Scientist: The target is a Roadblock/LAMTOR2 domain-containing protein: MSRIDQIEQLLKRLVALTPDLEGAILVTLDGLPIASALAGGTDEDRVAAMGAAALATGSRTVSELSRGELEQVLVKGSEGYIVHIAAGREAVLMGISNGLAKLGMILFEMKSTAKELARELA

The starting minibinder is: SSSSAEKNRRVLRRLRRAVRSYQRAKRDGGVSSETLEEEKRKASRLLRILRKLGIDDEELERAVSQ

Predicted starting complex, target first:
């Protein structure tokens, strides 16, 4: 199994094992998709680009306010969460949940998966 | 649901597009140096990641040179 296949399987496992998490995607810091576990018909390139924009704003904000380095970005909408967790130095794991998701569970499982992804990218 | 070869083709297509976007920005006298550096960074980072993921150097060279 290729390393891109291994990354995709990690994303599929994350979504399958995490209640109310509906999709996951691994992207570069610049918003280019590497691998995904998203519903068919989803525009991966647009999702990744929107994620990169959120990260750039978050990174700028923590830097300008002297809050250190960006670790995560959470976007809470009325119908769910969009969560961004660093996966090594060059990539970000994005997760998309519905409104029933328990944020603590999402964060726990995504941080665990991000560590595995970081090892595949090292 | 996708084969390994198809997944590789997908990411290589993204690399080619990023390289082409950088080359276009480089030729366009109207873009800022910040925009040009961002386009270069975007392509370079994806190339670096794909190399770490074990995509063949010959395939990476073809994507970069096309």
């Amino acid at each position: 199994m290729s390393r891109i296949d291994q990354i995709e399987q990690l994303l599929k496992r994350l979504v399958a094992l995490t209640p109310d998490l509906e999709g996951a995607i691994l992207v570069t810091l610049d918003g280019l998709p590497i691998a995904s576990a998203l519903a068919g018909g989803t525009d991966e390139d647009r999702v990744a680009a929107m994620g990169a924009a959120a990260l750039a704003t978050g990174s700028r904000t923590v830097s300008e306010l002297s809050r250190g380095e960006l670790e995560q970005v959470l976007v809470k909408g009325s119908e769910g969460y969009i969560v961004h967790i660093a996966a090594g130095r060059e990539a970000v794991l994005m997760g998309i949940s519905n409104g029933l998701a328990k944020l603590g569970m999402i964060l726990f499982e995504m941080k665990s998966t991000a560590k595995e992804l970081a090892r595949e990218l090292a | 649901s996708s084969s390994s070869a198809e997944k590789n083709r997908r990411v290589l297509r993204r690399l080619r597009r990023a390289v082409r976007s950088y080359q276009r920005a480089k030729r366009d006298g109207g873009v800022s140096s910040e925009t040009l550096e961002e386009e270069k960074r975007k392509a370079s980072r994806l190339l670096r990641i794909l190399r770490k993921l074990g995509i063949d150097d010959e395939e990476l060279e073809r994507a970069v040179s096309q």

Colleague: The structures and binding effects are all predictions, so they may be mistaken.

Scientist: What does K26A/L46Y do in the first round?

Colleague: It is computed to be favorable and becomes the reference, the design that further substitutions build on. Binder Leu46 rests only against target Leu32, whereas Tyr46 also reaches Thr28 and Pro33 and hydrogen-bonds to the Pro33 backbone. That probably explains the gain, since binder position 26 makes no lasting contact either way.

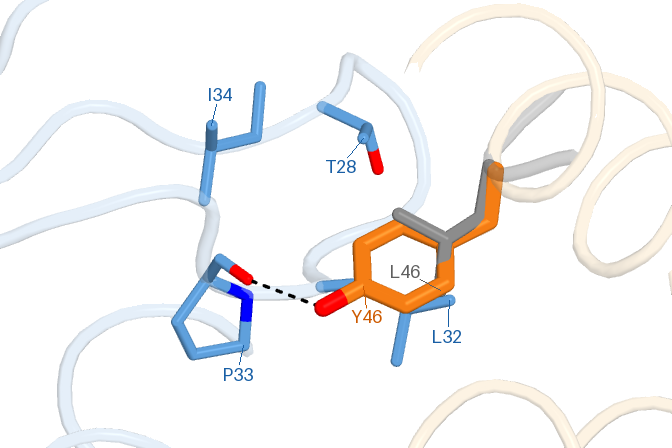
L46Y near target Thr28, Leu32 and Pro33, with the old side chain gray, the new one orange and target residues blue. Dashes in these pictures mark polar contacts in a single prediction; only those that persist from model to model count as bonds in the text.

Scientist: What about R14K/Y46I/I49V?

Colleague: That is computed to be strongly unfavorable. The binder can no longer be placed reliably. It gives up the tyrosine and changes Arg14, which pairs with target Glu44 and Asp45 from the first helix, so the blame may be shared.

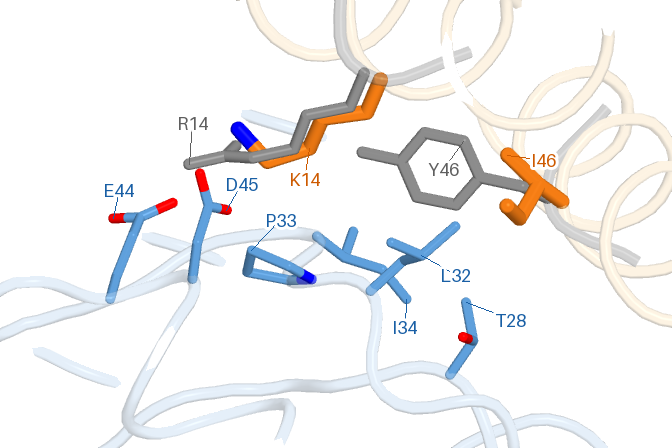
R14K/Y46I beside target Pro33, Glu44 and Asp45.

Scientist: And S1Y/K52E?

Colleague: The pair is computed to be unfavorable. Binder position 1 hardly touches the target, and Glu52 keeps the backbone hydrogen bond that Lys52 makes to target Arg3. The contacts leave this result unexplained.

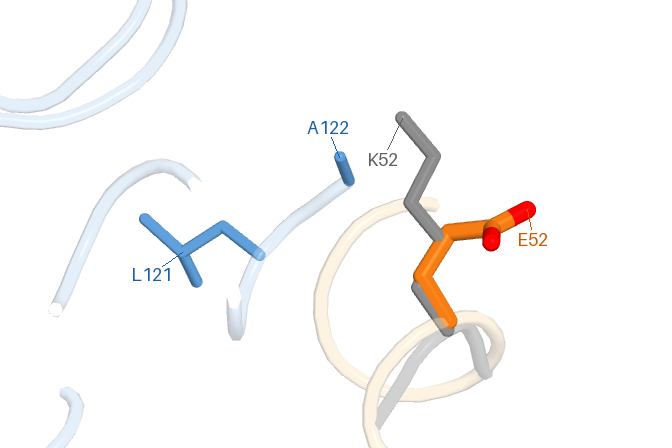
K52E near target Leu121 and Ala122.

Scientist: How does R14E/R41L/K42L fare?

Colleague: It is computed to be very unfavorable, leaving no dependable bound structure. In the reference, binder Arg14 meets target Glu44 and Asp45, while binder Arg41 and Lys42 meet target Asp30. Removing positive charges and adding a negative one plausibly suits this acidic surface poorly.

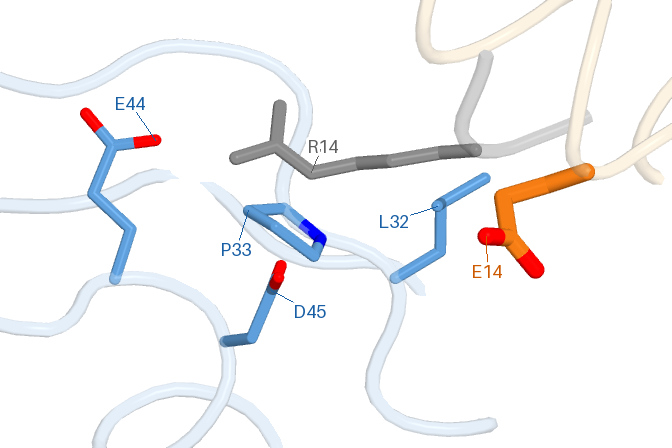
R14E beside target Glu44 and Asp45.

Scientist: What happens with R41Y/K42Q/Y46I?

Colleague: This round is also computed to be strongly unfavorable, and the binder's placement is uncertain. It loses charges near target Asp30 along with the tyrosine hydroxyl that can bond to target Pro33. Either loss could matter.

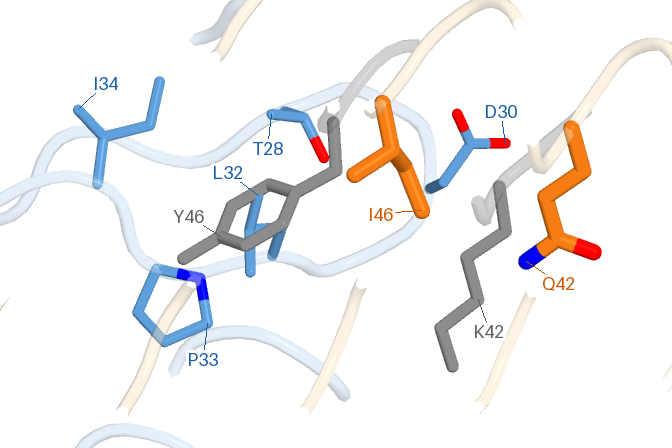
K42Q/Y46I near target Asp30, Leu32 and Pro33.

Scientist: And K7E/K52E?

Colleague: Together they are computed to be highly unfavorable. Binder Lys7, on the first helix, forms salt bridges with target Asp5 and Glu8, whereas Glu7 puts a negative charge beside Glu8. The earlier design with K52E suffers less, which points to this repulsion.

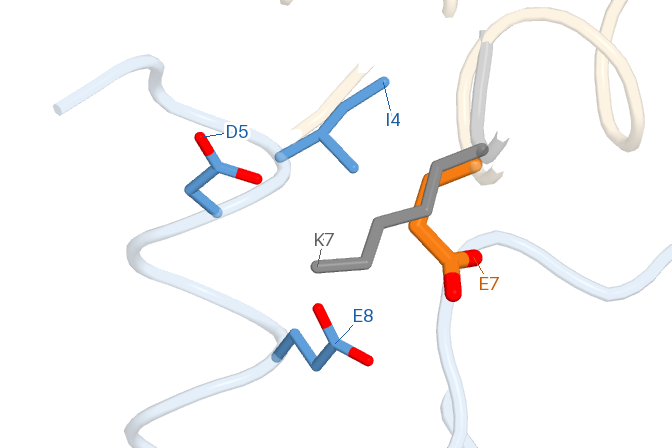
K7E near target Ile4, Asp5 and Glu8.

Scientist: What comes of N8D/I49V/E58G?

Colleague: It is computed to be favorable, giving a new reference. Binder Asn8 only grazes target Ile4, but Asp8 hydrogen-bonds to target Ser2. The smaller Val49 keeps the contact with target Ile34 and adds Glu90, while binder position 58 stays out of the interface. Binder Ser4 and Ile55 lose contacts, and no single substitution can be credited.

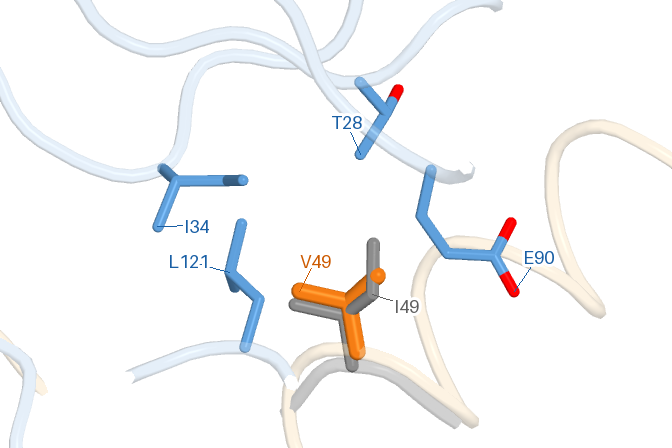
I49V near target Ile34 and Glu90.

Scientist: From there, what does K7T/R45P/V49A do?

Colleague: That set is computed to be very unfavorable, with no reliable complex. It removes binder Lys7's salt bridges and those from binder Arg45 to target Asp30 and Glu90. Proline may also disrupt the second helix.

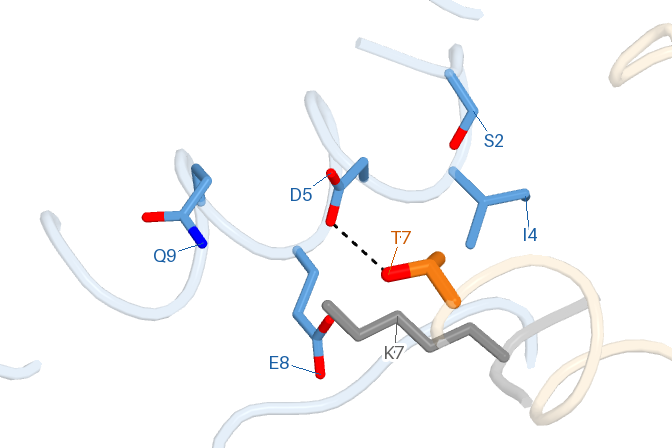
K7T near target Asp5 and Glu8.

Scientist: How about V11Q/R45A?

Colleague: The combination is computed to be unfavorable. Binder Gln11 hydrogen-bonds to the backbone of target Pro33 and Ile34, which Val11 merely brushes. But Ala45 cannot replace the arginine's packing and salt bridges, and binder Tyr46 stops packing against target Pro33. Those losses seem to outweigh the new bonds.

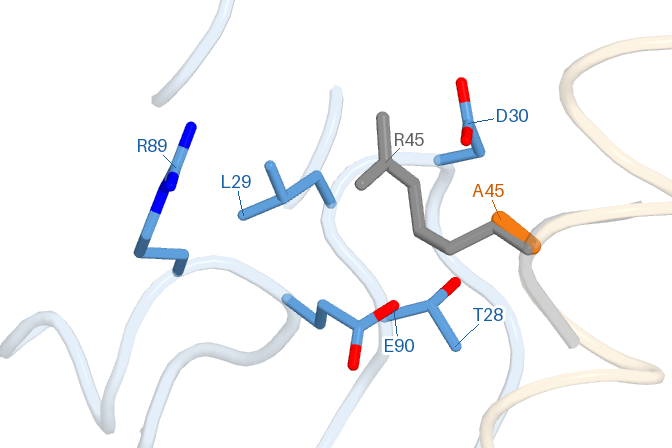
R45A near target Leu29, Asp30 and Glu90.

Scientist: And R14K/V49A?

Colleague: It is computed to be strongly unfavorable, and no trustworthy arrangement emerges. Lysine keeps the charge but may not span target Glu44 and Asp45 as arginine's broad tip does. Alanine may be too small to reach target Ile34. Neither is tested alone.

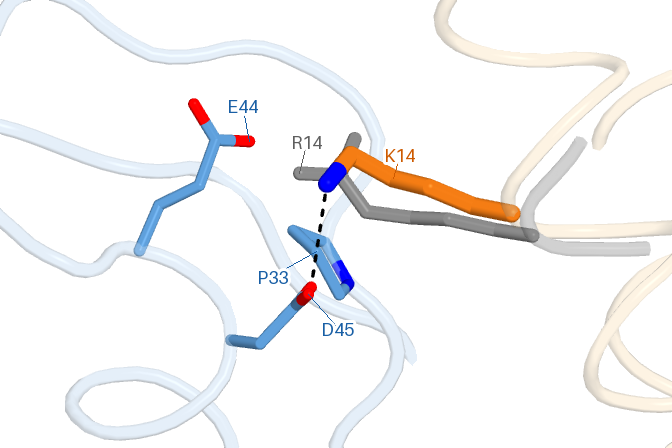
R14K beside target Pro33, Glu44 and Asp45.

Scientist: What does S1E/K7E/I55P give?

Colleague: This round is computed to be highly unfavorable. Binder Glu1 has no stable contact, and loop position 55 trades target Ser2 for Ile4. Binder Glu7 again replaces salt bridges with a like charge near target Glu8, the likeliest cause.

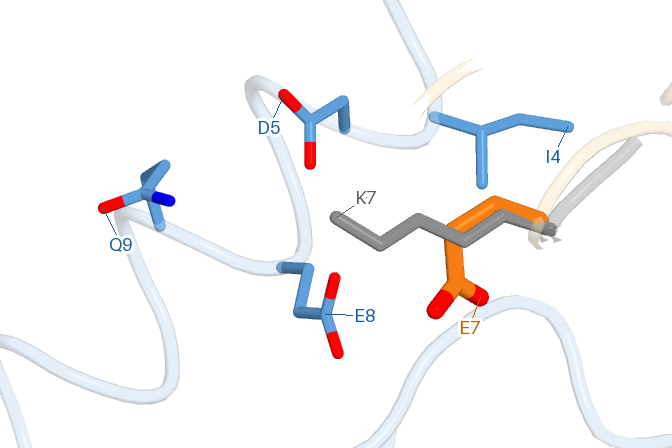
K7E beside target Asp5, Glu8 and Gln9.

Scientist: What about D8V/V11F/V49W?

Colleague: Those are computed to be very unfavorable, with the binder's position unresolved. Valine cannot make the side-chain hydrogen bond to target Ser2, and large rings replacing the binder's valines may crowd the surface around target Ile34.

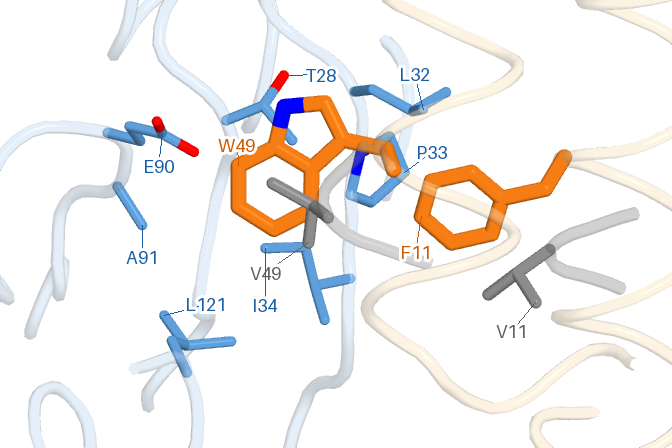
V11F/V49W near target Pro33, Ile34 and Glu90.

Scientist: And R45W/L53F?

Colleague: The pair is computed to be strongly unfavorable, again without a dependable complex. Tryptophan cannot form binder Arg45's salt bridges. Binder Leu53, late in the second helix, nestles against target Arg3, Ile4, Ile7 and Leu121, where a rigid phenylalanine ring may fit badly.

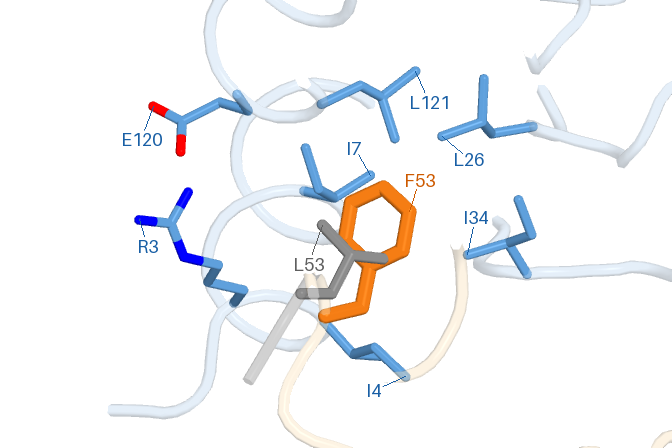
L53F among target Arg3, Ile4, Ile7 and Leu121.

Scientist: How does Y46R/K52R/L53V do?

Colleague: It too is computed to be highly unfavorable, and its placement is unclear. Arginine puts a charge where the binder's tyrosine covers target Leu32 and Pro33, and valine may fall short of the hydrophobic patch that Leu53 reaches.

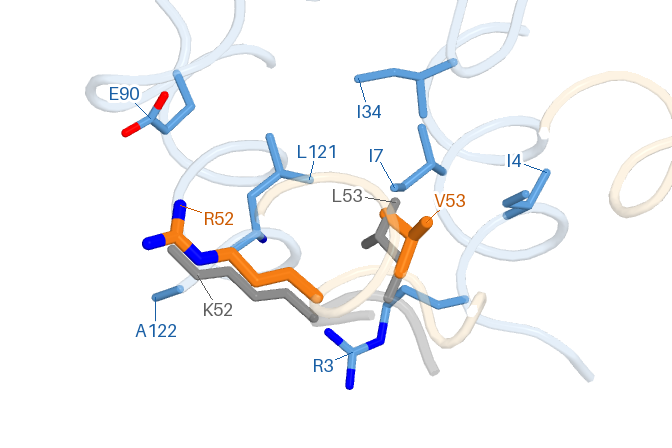
K52R/L53V near target Arg3, Ile7 and Leu121.

Scientist: What happens with D8N/Y46L/S65L?

Colleague: This is computed to be very unfavorable. Binder Asn8 loses the bond to target Ser2, and Leu46 falls back to touching only target Leu32. Binder position 65 has no lasting contact, so the result suggests that Tyr46, Asp8 or both contribute to the earlier gains.

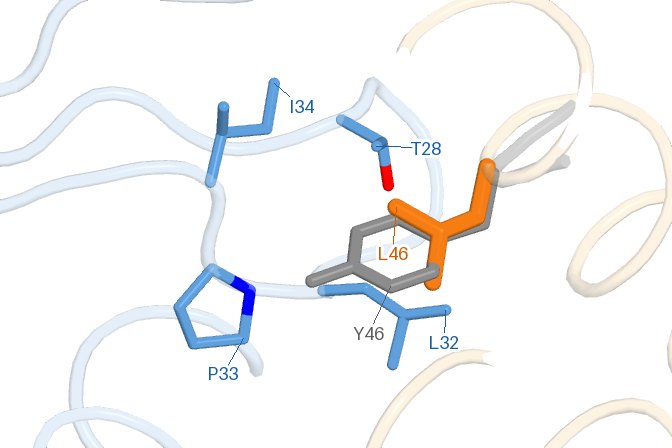
Y46L near target Thr28, Leu32 and Pro33.

Scientist: And V11A/K42R/S44T?

Colleague: It is computed to be favorable and becomes the reference. Binder Arg42 lies against target Asp30 and Leu32 as lysine does, Ala11 only grazes target Ile4, and position 44 remains out of contact. Binder Lys52 gains a salt bridge to target Glu90, so the benefit may be indirect.

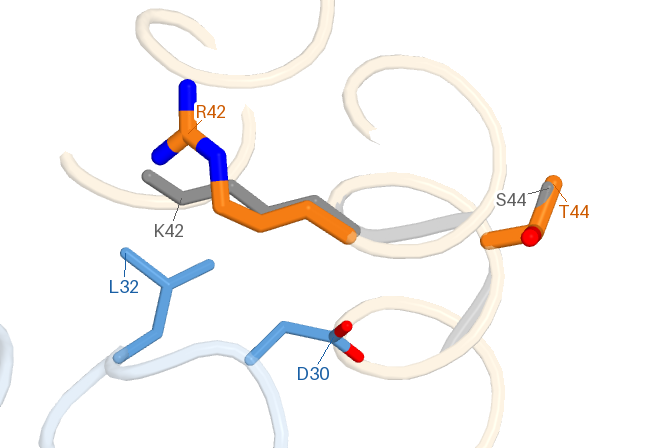
K42R/S44T with target Asp30 and Leu32.

Scientist: What does R45N/R48A/L53M do?

Colleague: These substitutions are computed to be unfavorable. Binder Met53 adds contact with target Ile4 and Ile34 but loses the backbone bond to Arg3. Binder Asn45 only hydrogen-bonds to target Asp30, and Ala48 makes no stable contact. Losing both arginines' salt bridges to target Glu90 probably contributes.

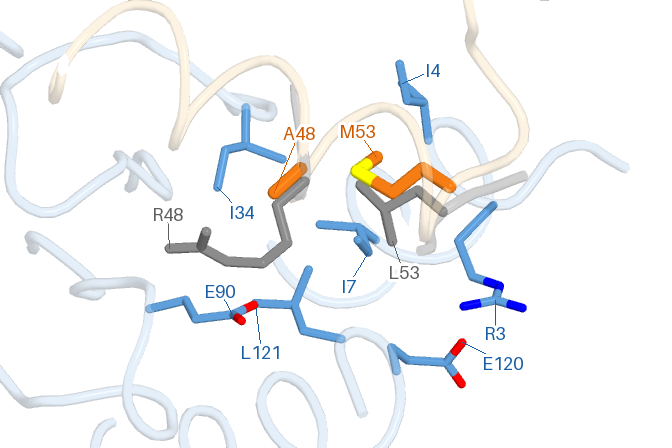
R48A/L53M near target Arg3, Ile34 and Glu90.

Scientist: Which design comes out best overall?

Colleague: The one carrying N8D/V11A/K26A/K42R/S44T/L46Y/I49V/E58G, computed to be far more favorable than the start: SSSSAEKDRRALRRLRRAVRSYQRAARDGGVSSETLEEEKRRATRYLRVLRKLGIDDGELERAVSQ

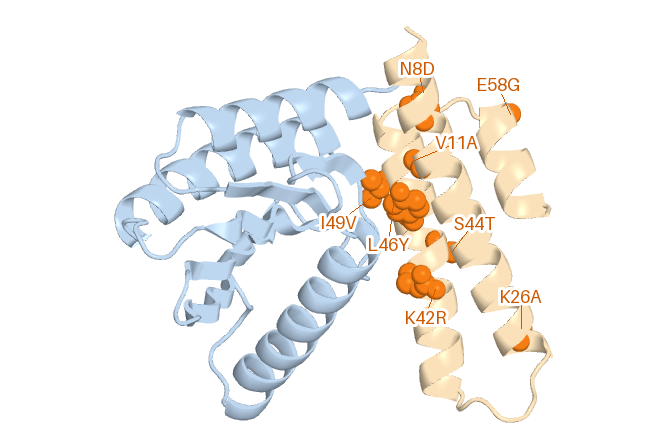
The final complex, with the target pale blue, the binder pale orange and side chains that differ from the start as orange spheres.

Scientist: So what does this target want from a binder?

Colleague: The predictions favor positive side chains around a closely fitted hydrophobic center. Binder Lys7 pairs with target Asp5 and Glu8, and binder Arg14 with target Glu44 and Asp45. On the binder's second helix, Arg42, Arg45, Arg48 and Lys52 face target Asp30 or Glu90.

In the center, they favor tyrosine at binder position 46 to cover target Leu32 and bond to the Pro33 backbone, valine at 49 against target Ile34, and leucine at 53 against target Ile7 and Leu121. At the edge, binder Asp8 adds a hydrogen bond to target Ser2.

They argue against acidic residues at binder positions 7 and 14, losing Arg14, Arg45 or Tyr46, and much larger or smaller side chains at 49 and 53. Because the substitutions always come in groups, each of these preferences is an inference.